The target is an ArsR/SmtB family metalloregulatory transcription factor from Alphaproteobacteria.

Target sequence: MAAAKDITGAAAGMVENVGTASNLLKALANENRLRLLCLLAKGERSVTELETTLALRQPTVSQQLARLKADDLVAHRRQGKTIYYSLVSEEARRLMMALDKLFCFCTPGAKRSKRARAPRAAAR

Starting binder sequence: MSELEKEFAKIAKELKKQGASKYEKIQLFIFFYLVAKEETGSPDEALEIMENFYRKYMEDEDDQ

This is the structural model for those sequences.
């Protein structure tokens, strides 16, 4: 929809008024990248685990991981024939956890969990 | 920070009116977080500001 793109343009105008957008904002402009980063905030994952959990094909996952690595948000390591990715930015981890608490976006269809800290004021 | 919060509230209201996706809304909130961090110098304060903004302007649309 053209209207959603117009709203994105309005947000870019606000960048001009308040400062320069960070690499974090640019890295998180893609839905799949946001979801990948959110899963990695919860722990190290193999590429296969990321594909399976998000129901994404390997080329899509690999492309988005490469962009996150280029922005220094994730790192990888090899263990045998398996490649694992981990989140290296503490700030990104905290932000993703907060956003998942508010929007429940890490896993499709996920619901807000009452065991999460968010409903402190509604403590039982 | 209150003048900037009012501008973000206008954008958030427009996103809600247009039926923007959850991820488009998240993008706005990431931007708000980054602005709040620049102003406060504190990621922890910026996260609190972002969460309070959500409660003030967004939470009533999450009633399910």
């Amino acid at each position: 929809m053209a209207a959603a793109k117009d709203i994105t343009g309005a947000a870019a105008g606000m960048v001009e008024n308040v400062g320069t957008a960070s690499n974090l904002l640019k890295a998180l402009a893609n839905e799949n990248r946001l979801r990948l980063l959110c899963l990695l905030a919860k722990g190290e994952r193999s590429v296969t685990e990321l594909e399976t959990t998000l129901a994404l094909r390997q080329p899509t996952v690999s492309q988005q991981l490469a962009r996150l690595k280029a922005d220094d948000l994730v790192a990888h390591r090899r263990q045998g024939k398996t490649i694992y990715y981990s989140l290296v930015s503490e700030e990104a981890r905290r932000l993703m956890m907060a956003l998942d608490k508010l929007f429940c976006f890490c896993t499709p269809g996920a619901k807000r969990s009452k065991r999460a800290r968010a409903p402190r004021a509604a403590a039982r | 920070m209150s003048e900037l919060e009012k501008e973000f509230a206008k954008i958030a209201k427009e996103l809600k009116k247009q039926g923007a996706s959850k991820y488009e809304k998240i993008q706005l909130f990431i931007f708000f977080y980054l602005v709040a961090k620049e102003e406060t110098g504190s990621p922890d304060e910026a996260l609190e500001i972002m969460e309070n903004f959500y409660r003030k302007y967004m939470e009533d649309e999450d009633d399910q």

All structures and binding effects described here are computed, and none is measured.

The first trial makes the binder mutation p.Lys10Arg, at a position in helix 1 with no steady target contact. It is predicted to be binding-neutral. Arginine keeps the positive charge and also finds no partner, while binder Ile11 loses contact with target Met14 at no evident cost. The starting sequence remains the working design.

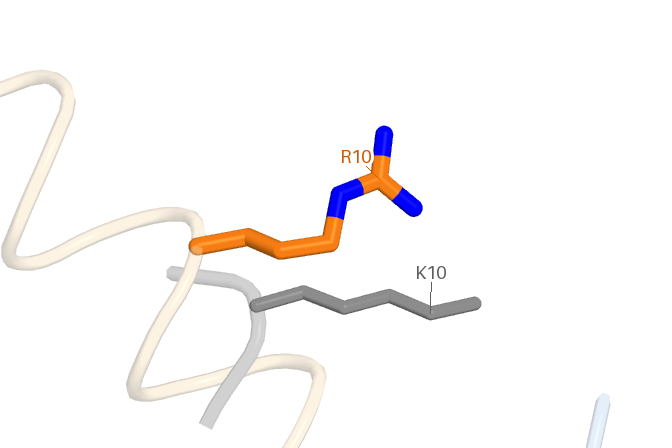
Close-up of p.Lys10Arg, with the old side chain gray and the new one orange; target residues, blue elsewhere, are too distant to be drawn. The close-ups each come from a single predicted structure, whose polar contacts are dashed; only those that persist from model to model count as bonds in the text.

In p.Phe8Glu/p.Ile11Leu/p.Met50Tyr, the first two positions originally meet target Met14, while Met50, in helix 3, lies against target Leu95 and Leu99. The variant's predicted grip is far looser than before, and it has no reliable modelled placement. A charge beside a nonpolar residue or a bulky ring between leucines could be responsible, but the trial cannot separate them.

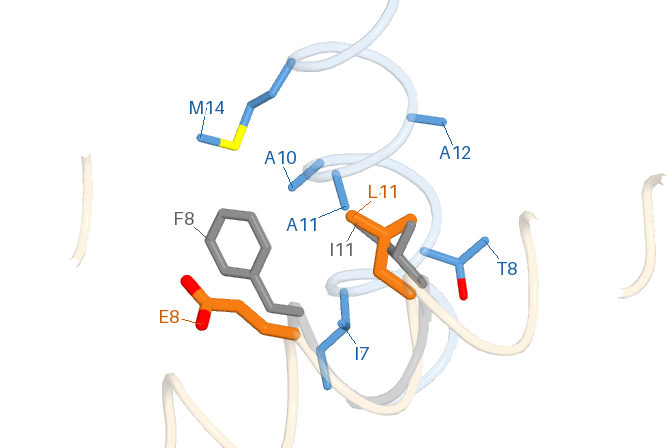
Close-up of p.Phe8Glu/p.Ile11Leu near target Ile7, Ala11 and Met14.

The mutations p.Ile11Met/p.Leu15Phe/p.Ile26Leu replace the isoleucine beside target Met14, a leucine with no steady contact, and a helix 2 isoleucine that meets target Leu34, Leu99, Phe103 and Phe105. Predicted affinity is compromised. Binder Phe15 reaches target Ile7, but Met11 only grazes the target and Leu26 loses target Leu34. Poorer packing may outweigh the added contact, even though every side chain remains hydrophobic.

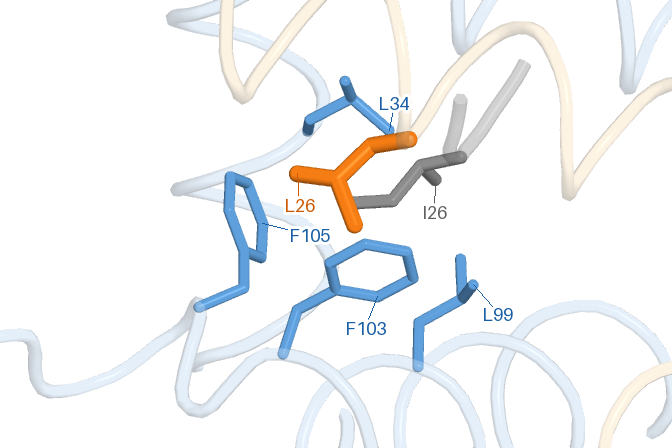
Close-up of p.Ile26Leu with target Leu34, Leu99, Phe103 and Phe105.

The mutation p.Leu47Phe enlarges a helix 3 residue resting against target Arg94 and Leu95. This binder is predicted to stick worse than the working design. The ring keeps both partners and adds target Ala98, so the contacts alone do not explain the loss. A rigid aromatic group may simply fit this space less comfortably than leucine.

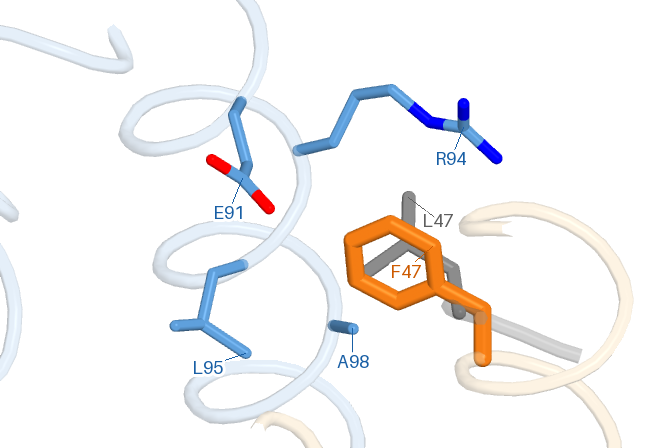
Close-up of p.Leu47Phe with target Glu91, Arg94, Leu95 and Ala98.

Next comes p.Tyr23Thr/p.Ile26Leu/p.Tyr33Phe, all in helix 2. Tyr23 touches target Glu31 and Arg35, Ile26 occupies the hydrophobic patch around target Leu99, and Tyr33 lies against target Leu95 while hydrogen-bonding to target Glu91. The predicted interaction becomes far weaker, with no dependable binding arrangement. Threonine has less reach than tyrosine, leucine branches differently from isoleucine, and phenylalanine lacks the hydroxyl for that hydrogen bond. Any of these may contribute.

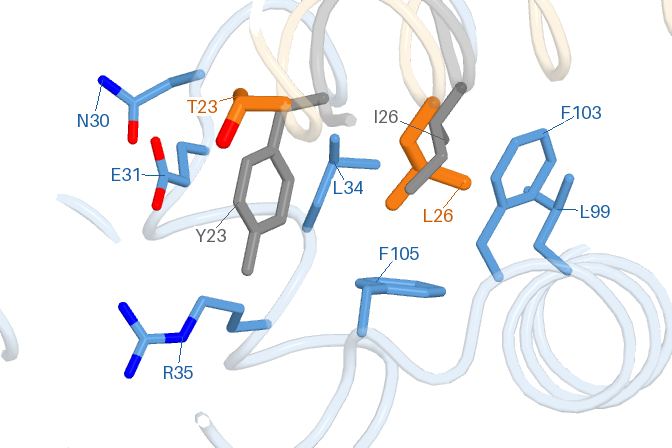
Close-up of p.Tyr23Thr/p.Ile26Leu, overlaid on the earlier pose, with target Glu31, Leu34, Arg35 and Phe103.

The trial p.Ile30Arg/p.Phe31Met/p.Val35Met continues along helix 2. Ile30 meets target Leu28, Leu95 and Leu99; Phe31 meets target Met14, Val15 and Leu25; and Val35 meets target Val18. The variant is predicted to be a much weaker binder, and its position on the target is uncertain. Burying a charge among leucines at position 30 is a plausible cause, although that mutation is not tested alone.

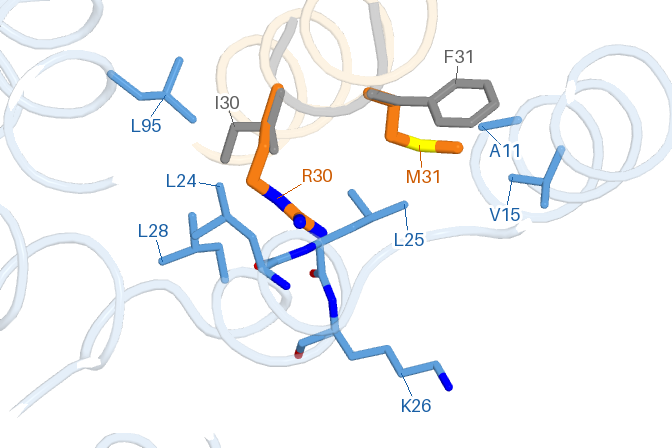
Close-up of p.Ile30Arg/p.Phe31Met, overlaid on the earlier pose, with target Val15, Leu25, Leu28 and Leu95.

In p.Lys25Glu/p.Ile26Asn/p.Phe31Met, the original Lys25 and Ile26 both touch target Phe103, and Phe31 faces target Met14, Val15 and Leu25. The combination is a large predicted loss for binding and yields no trustworthy complex. Asparagine would bring a polar amide into a greasy patch, which may be costly, but the charge reversal and the lost ring could also matter.

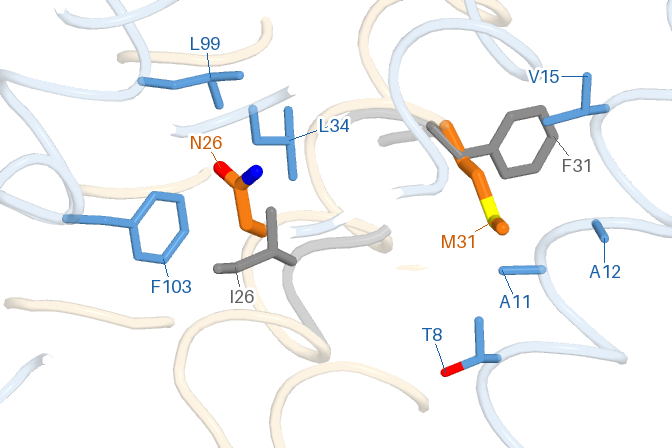
Close-up of p.Ile26Asn/p.Phe31Met with target Val15, Leu34, Leu99 and Phe103.

The mutations p.Leu34Ala/p.Leu47Asp/p.Met50Leu alter binder Leu34, which touches target Ser22, and the helix 3 pair lying along target Arg94, Leu95 and Leu99. The predicted grip is much looser, and no convincing arrangement emerges. Aspartate might seem a partner for target Arg94, but it would also border Leu95. Together, the mutations probably remove too much nonpolar surface.

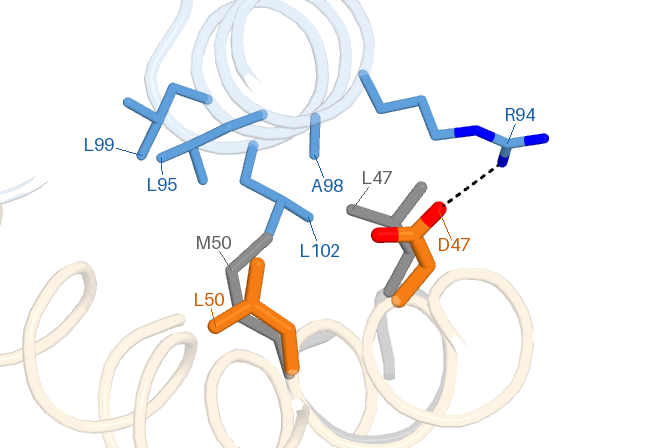
Close-up of p.Leu47Asp/p.Met50Leu with target Arg94, Leu95, Ala98 and Leu99.

The mutation p.Arg55Lys changes a helix 3 residue with no lasting target contact. Predicted affinity is essentially unaltered, and the working design stays as it is. Lysine likewise has no steady partner, so either basic residue seems acceptable. The contact between binder Ile11 and target Met14 again disappears, suggesting that it is marginal.

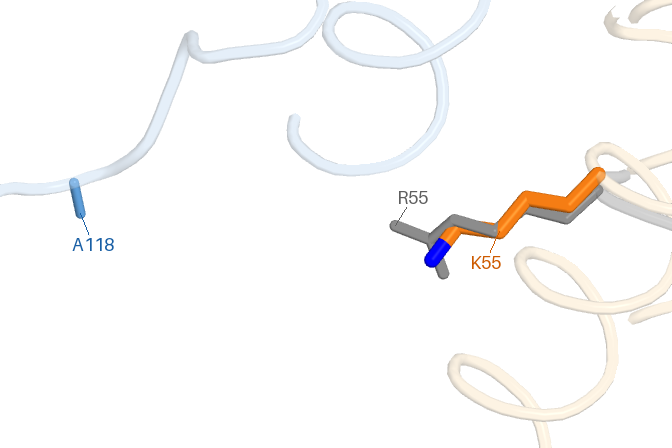
Close-up of p.Arg55Lys with target Ala118.

In p.Glu7Gln/p.Lys22Gln/p.Tyr23Phe, Glu7 starts against target Met14, and Tyr23 against target Glu31 and Arg35. Lys22 touches target Phe103 and Phe105 and hydrogen-bonds to the Phe103 backbone. This binder is predicted to stick better and becomes the working design. Gln22 preserves the lysine's interactions without its charge, Gln7 only brushes Met14, and binder Ile11 loses that residue. Phe23 now meets target Ala29, Asn30, Glu31 and Leu34. Losing the hydroxyl may let the ring settle against a less polar surface, though the gain belongs to the mutations as a set.

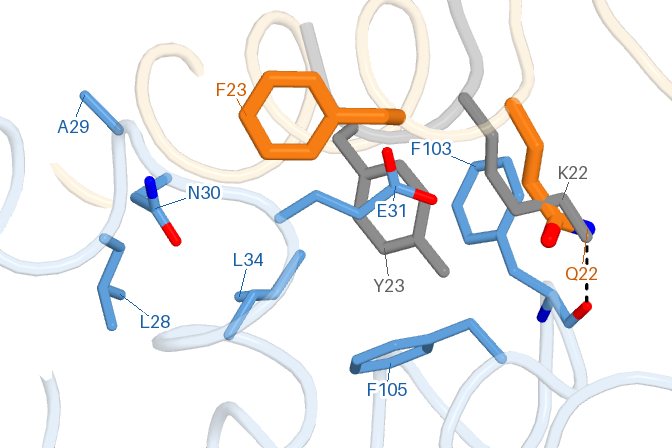
Close-up of p.Lys22Gln/p.Tyr23Phe with target Ala29, Asn30, Glu31, Leu34 and Phe103.

On this background, p.Ile26Met alone changes the residue nestled among target Leu34, Leu99, Phe103 and Phe105. Relative to the working design, the predicted interaction is weaker. Methionine keeps the same neighbors, but the binder shifts and its Phe31 loses target Val15. The compact, branched shape of isoleucine probably helps seat the helix, consistent with the earlier losses involving leucine and asparagine here.

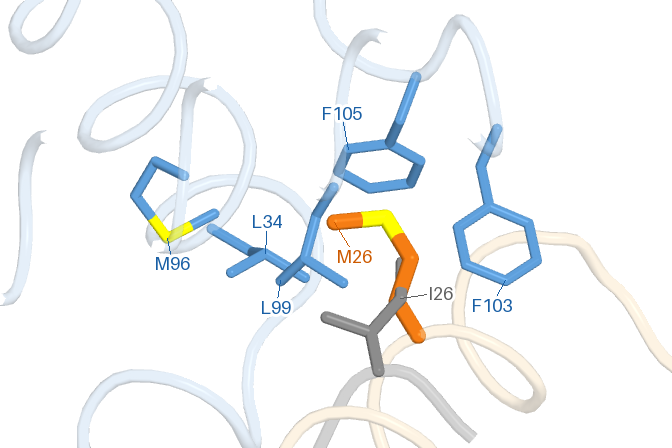
Close-up of p.Ile26Met with target Leu34, Met96, Leu99, Phe103 and Phe105.

The mutation p.Phe31Arg replaces a ring that, in the working design, touches target Ala11, Met14 and Val15. The variant is predicted to be a stronger binder and is carried forward as the working design. Arg31 retains Ala11 and Val15 and exchanges Met14 for target Leu25, while binder Tyr54 loses a hydrogen bond to target Arg112. With no new salt bridge, the contacts do not fully explain the gain. Arginine's long stem may lie along the nonpolar surface while its charged tip stays in water.

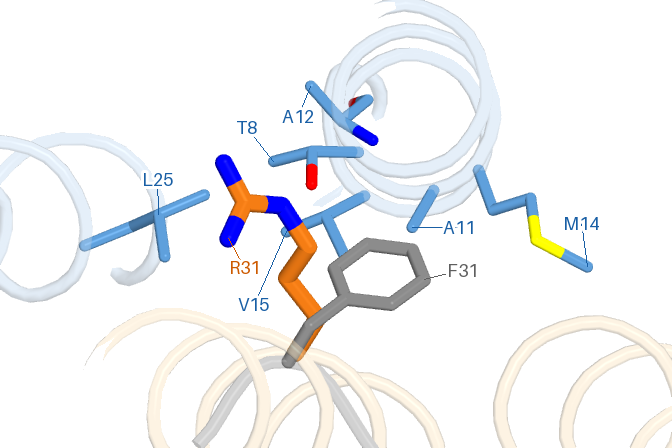
Close-up of p.Phe31Arg with target Ala11, Met14, Val15 and Leu25.

The mutation p.Lys10Arg returns on the new background, where Lys10 still has no steady partner. It is again predicted to be binding-neutral and is not retained. Arginine makes no lasting contact either, as expected for a position outside the interface.

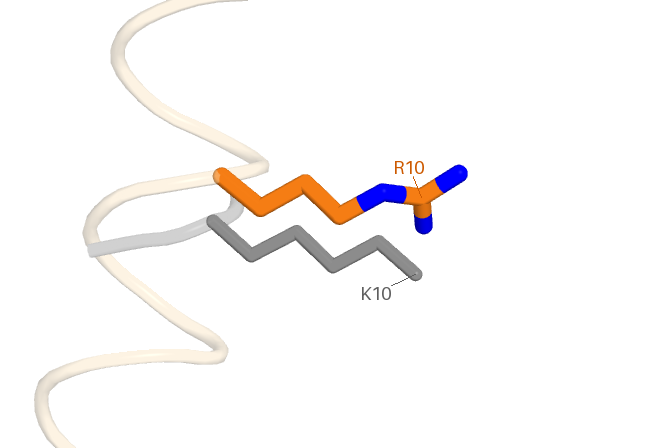
Close-up of p.Lys10Arg, with no target residue near enough to be drawn.

In p.Gln27Met/p.Phe29Asn/p.Met58Ile, Gln27 initially hydrogen-bonds to the backbone of target Leu28, Phe29 touches target Phe103, and Met58 has no steady contact. The predicted grip is about as tight as before, so the working design stands. Met27 trades the hydrogen bond for packing against target Leu25, Leu28 and Ala29. Asn29 and Ile58 both touch target Phe103, while binder Met50 loses target Ala98. Gains and losses may cancel, so the individual mutations need not be neutral.

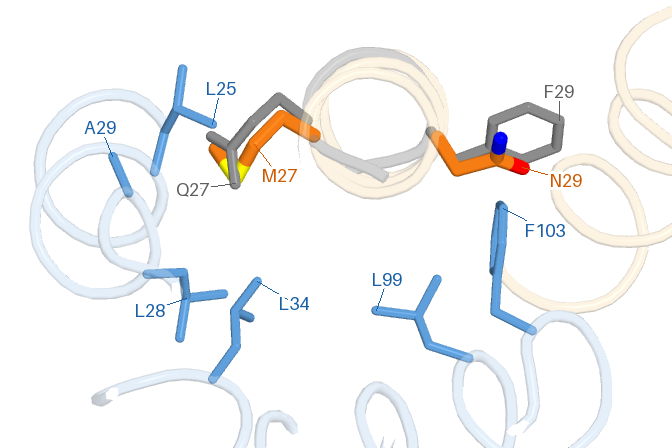
Close-up of p.Gln27Met/p.Phe29Asn with target Leu25, Leu28, Ala29 and Phe103.

The trial p.Gln7Tyr/p.Arg31Tyr/p.Lys37Glu changes the glutamine beside target Met14, the arginine against target Ala11, Val15 and Leu25, and a lysine that forms a salt bridge with target Glu91. Predicted affinity is severely compromised. Tyr7 only skims target Ile7, Tyr31 loses Ala11, and Glu37 places a negative charge near Glu91. Turning attraction into repulsion is a likely contributor, alongside the altered packing.

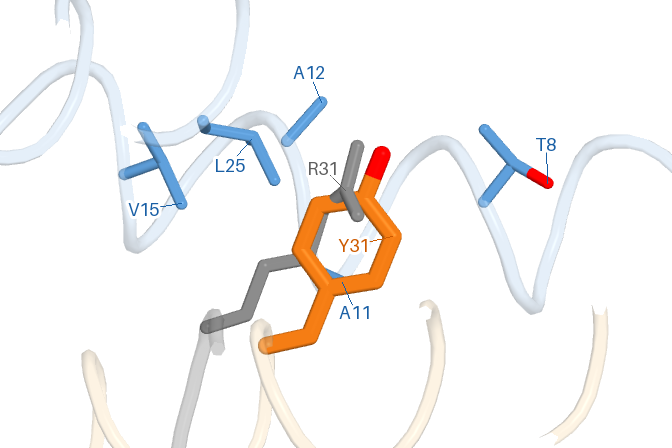
Close-up of p.Arg31Tyr with target Ala11, Val15 and Leu25.

The mutation p.Glu24Arg reverses the charge of a helix 2 residue with no steady target contact. This binder is predicted to stick worse than the working design. Arg24 finds no partner either, yet binder Glu38 loses target Val18 and binder Met50 loses target Ala98. The effect appears indirect, and the contacts do not reveal its cause.

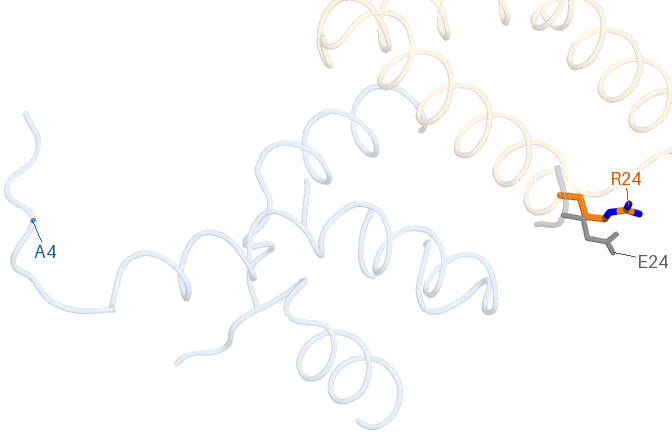
Close-up of p.Glu24Arg with target Ala4.

The mutations p.Gln27Ala/p.Arg31Gln/p.Glu38Asn shorten helix 2 side chains: Gln27 bonds to the target Leu28 backbone, Arg31 meets target Ala11, Val15 and Leu25, and Glu38 touches target Val18. The predicted interaction is far weaker. Ala27 cannot form the hydrogen bond, Gln31 keeps only Leu25, and Asn38 has no steady partner. The binder shifts, its Phe23 leaving target Ala29 and Asn30 for Phe105. New contacts, including a salt bridge from binder Asp62 to target Arg112, apparently fail to offset the lost reach.

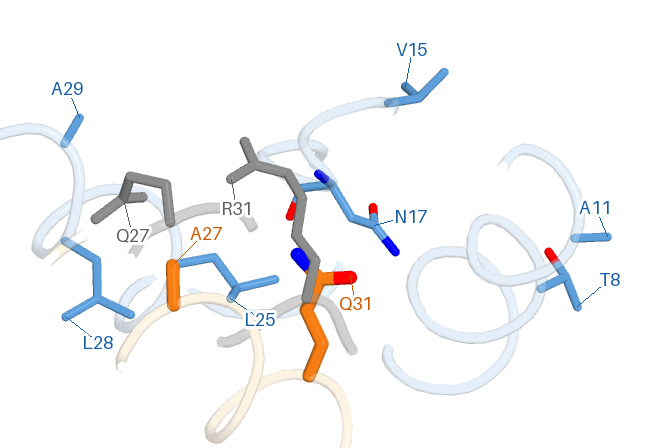
Close-up of p.Gln27Ala/p.Arg31Gln with target Ala11, Val15, Leu25 and Leu28.

In p.Ile26Thr/p.Met50His/p.Tyr54Arg, Ile26 starts in its hydrophobic patch, and Met50 against target Leu95, Ala98 and Leu99. Tyr54 touches target Leu102 and Phe103 and hydrogen-bonds to the Leu102 backbone. The variant is predicted to be a far weaker binder and cannot be placed reliably. Each mutation brings greater polarity to a largely nonpolar surface, which probably explains their joint cost.

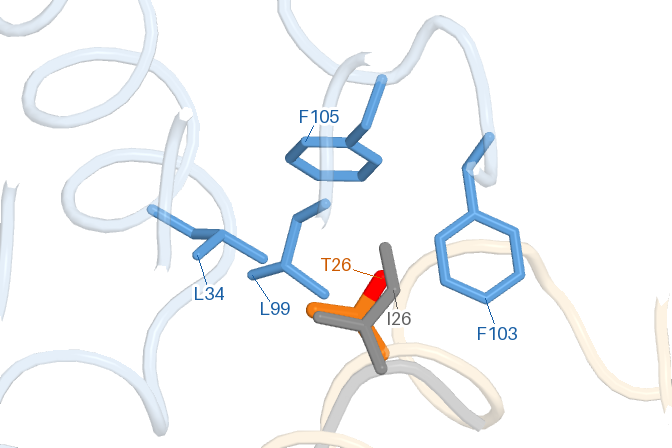
Close-up of p.Ile26Thr with target Leu34, Leu99, Phe103 and Phe105.

The best design overall carries p.Glu7Gln/p.Lys22Gln/p.Tyr23Phe/p.Phe31Arg. It is predicted to bind far better than the starting sequence, with a confidently modelled interface.

Final binder sequence: MSELEKQFAKIAKELKKQGASQFEKIQLFIRFYLVAKEETGSPDEALEIMENFYRKYMEDEDDQ

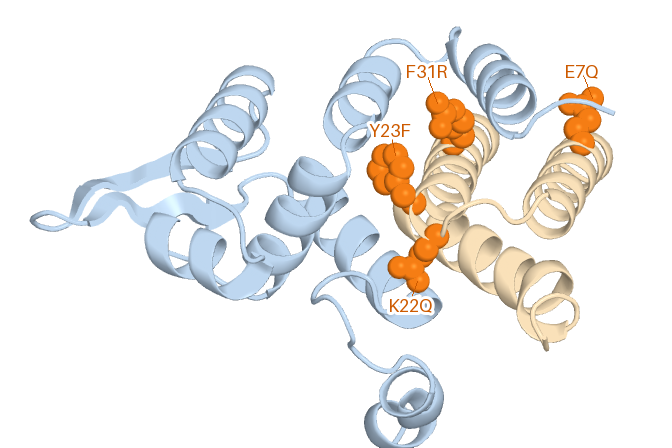
The whole final complex, with the target pale blue, the binder pale orange and side chains that differ from the start as orange spheres.

For this target, the predictions favor a closely fitted hydrophobic center supplied by binder helices 2 and 3. Ile26 suits the patch formed by target Leu34, Leu99, Phe103 and Phe105, and Leu47 is preferred to phenylalanine beside target Arg94 and Leu95. Binder Ile30 and Met50 cover target Leu99 and its neighbors, although these positions are tested only in combinations. Position 31 favors long, flexible arginine over phenylalanine against target Ala11, Val15 and Leu25. Phe23, beside target Ala29 and Leu34, is favored together with Gln7 and Gln22.

Around this center, the best model retains hydrogen bonds from binder Gln22, Gln27 and Tyr54 to the backbone of target Phe103, Leu28 and Leu102, respectively. Binder Tyr33 and Lys37 engage target Glu91, while binder Asp44 and Glu59 pair with target Arg94 and Arg112. Binder positions 10 and 55 accept either lysine or arginine.

The predictions argue against reshaping Ile26, placing an aromatic ring at position 47, or putting arginine at position 24. Less directly, they discourage polar groups in the hydrophobic center, an acid facing target Glu91, and shortening several contacting side chains of helix 2 together.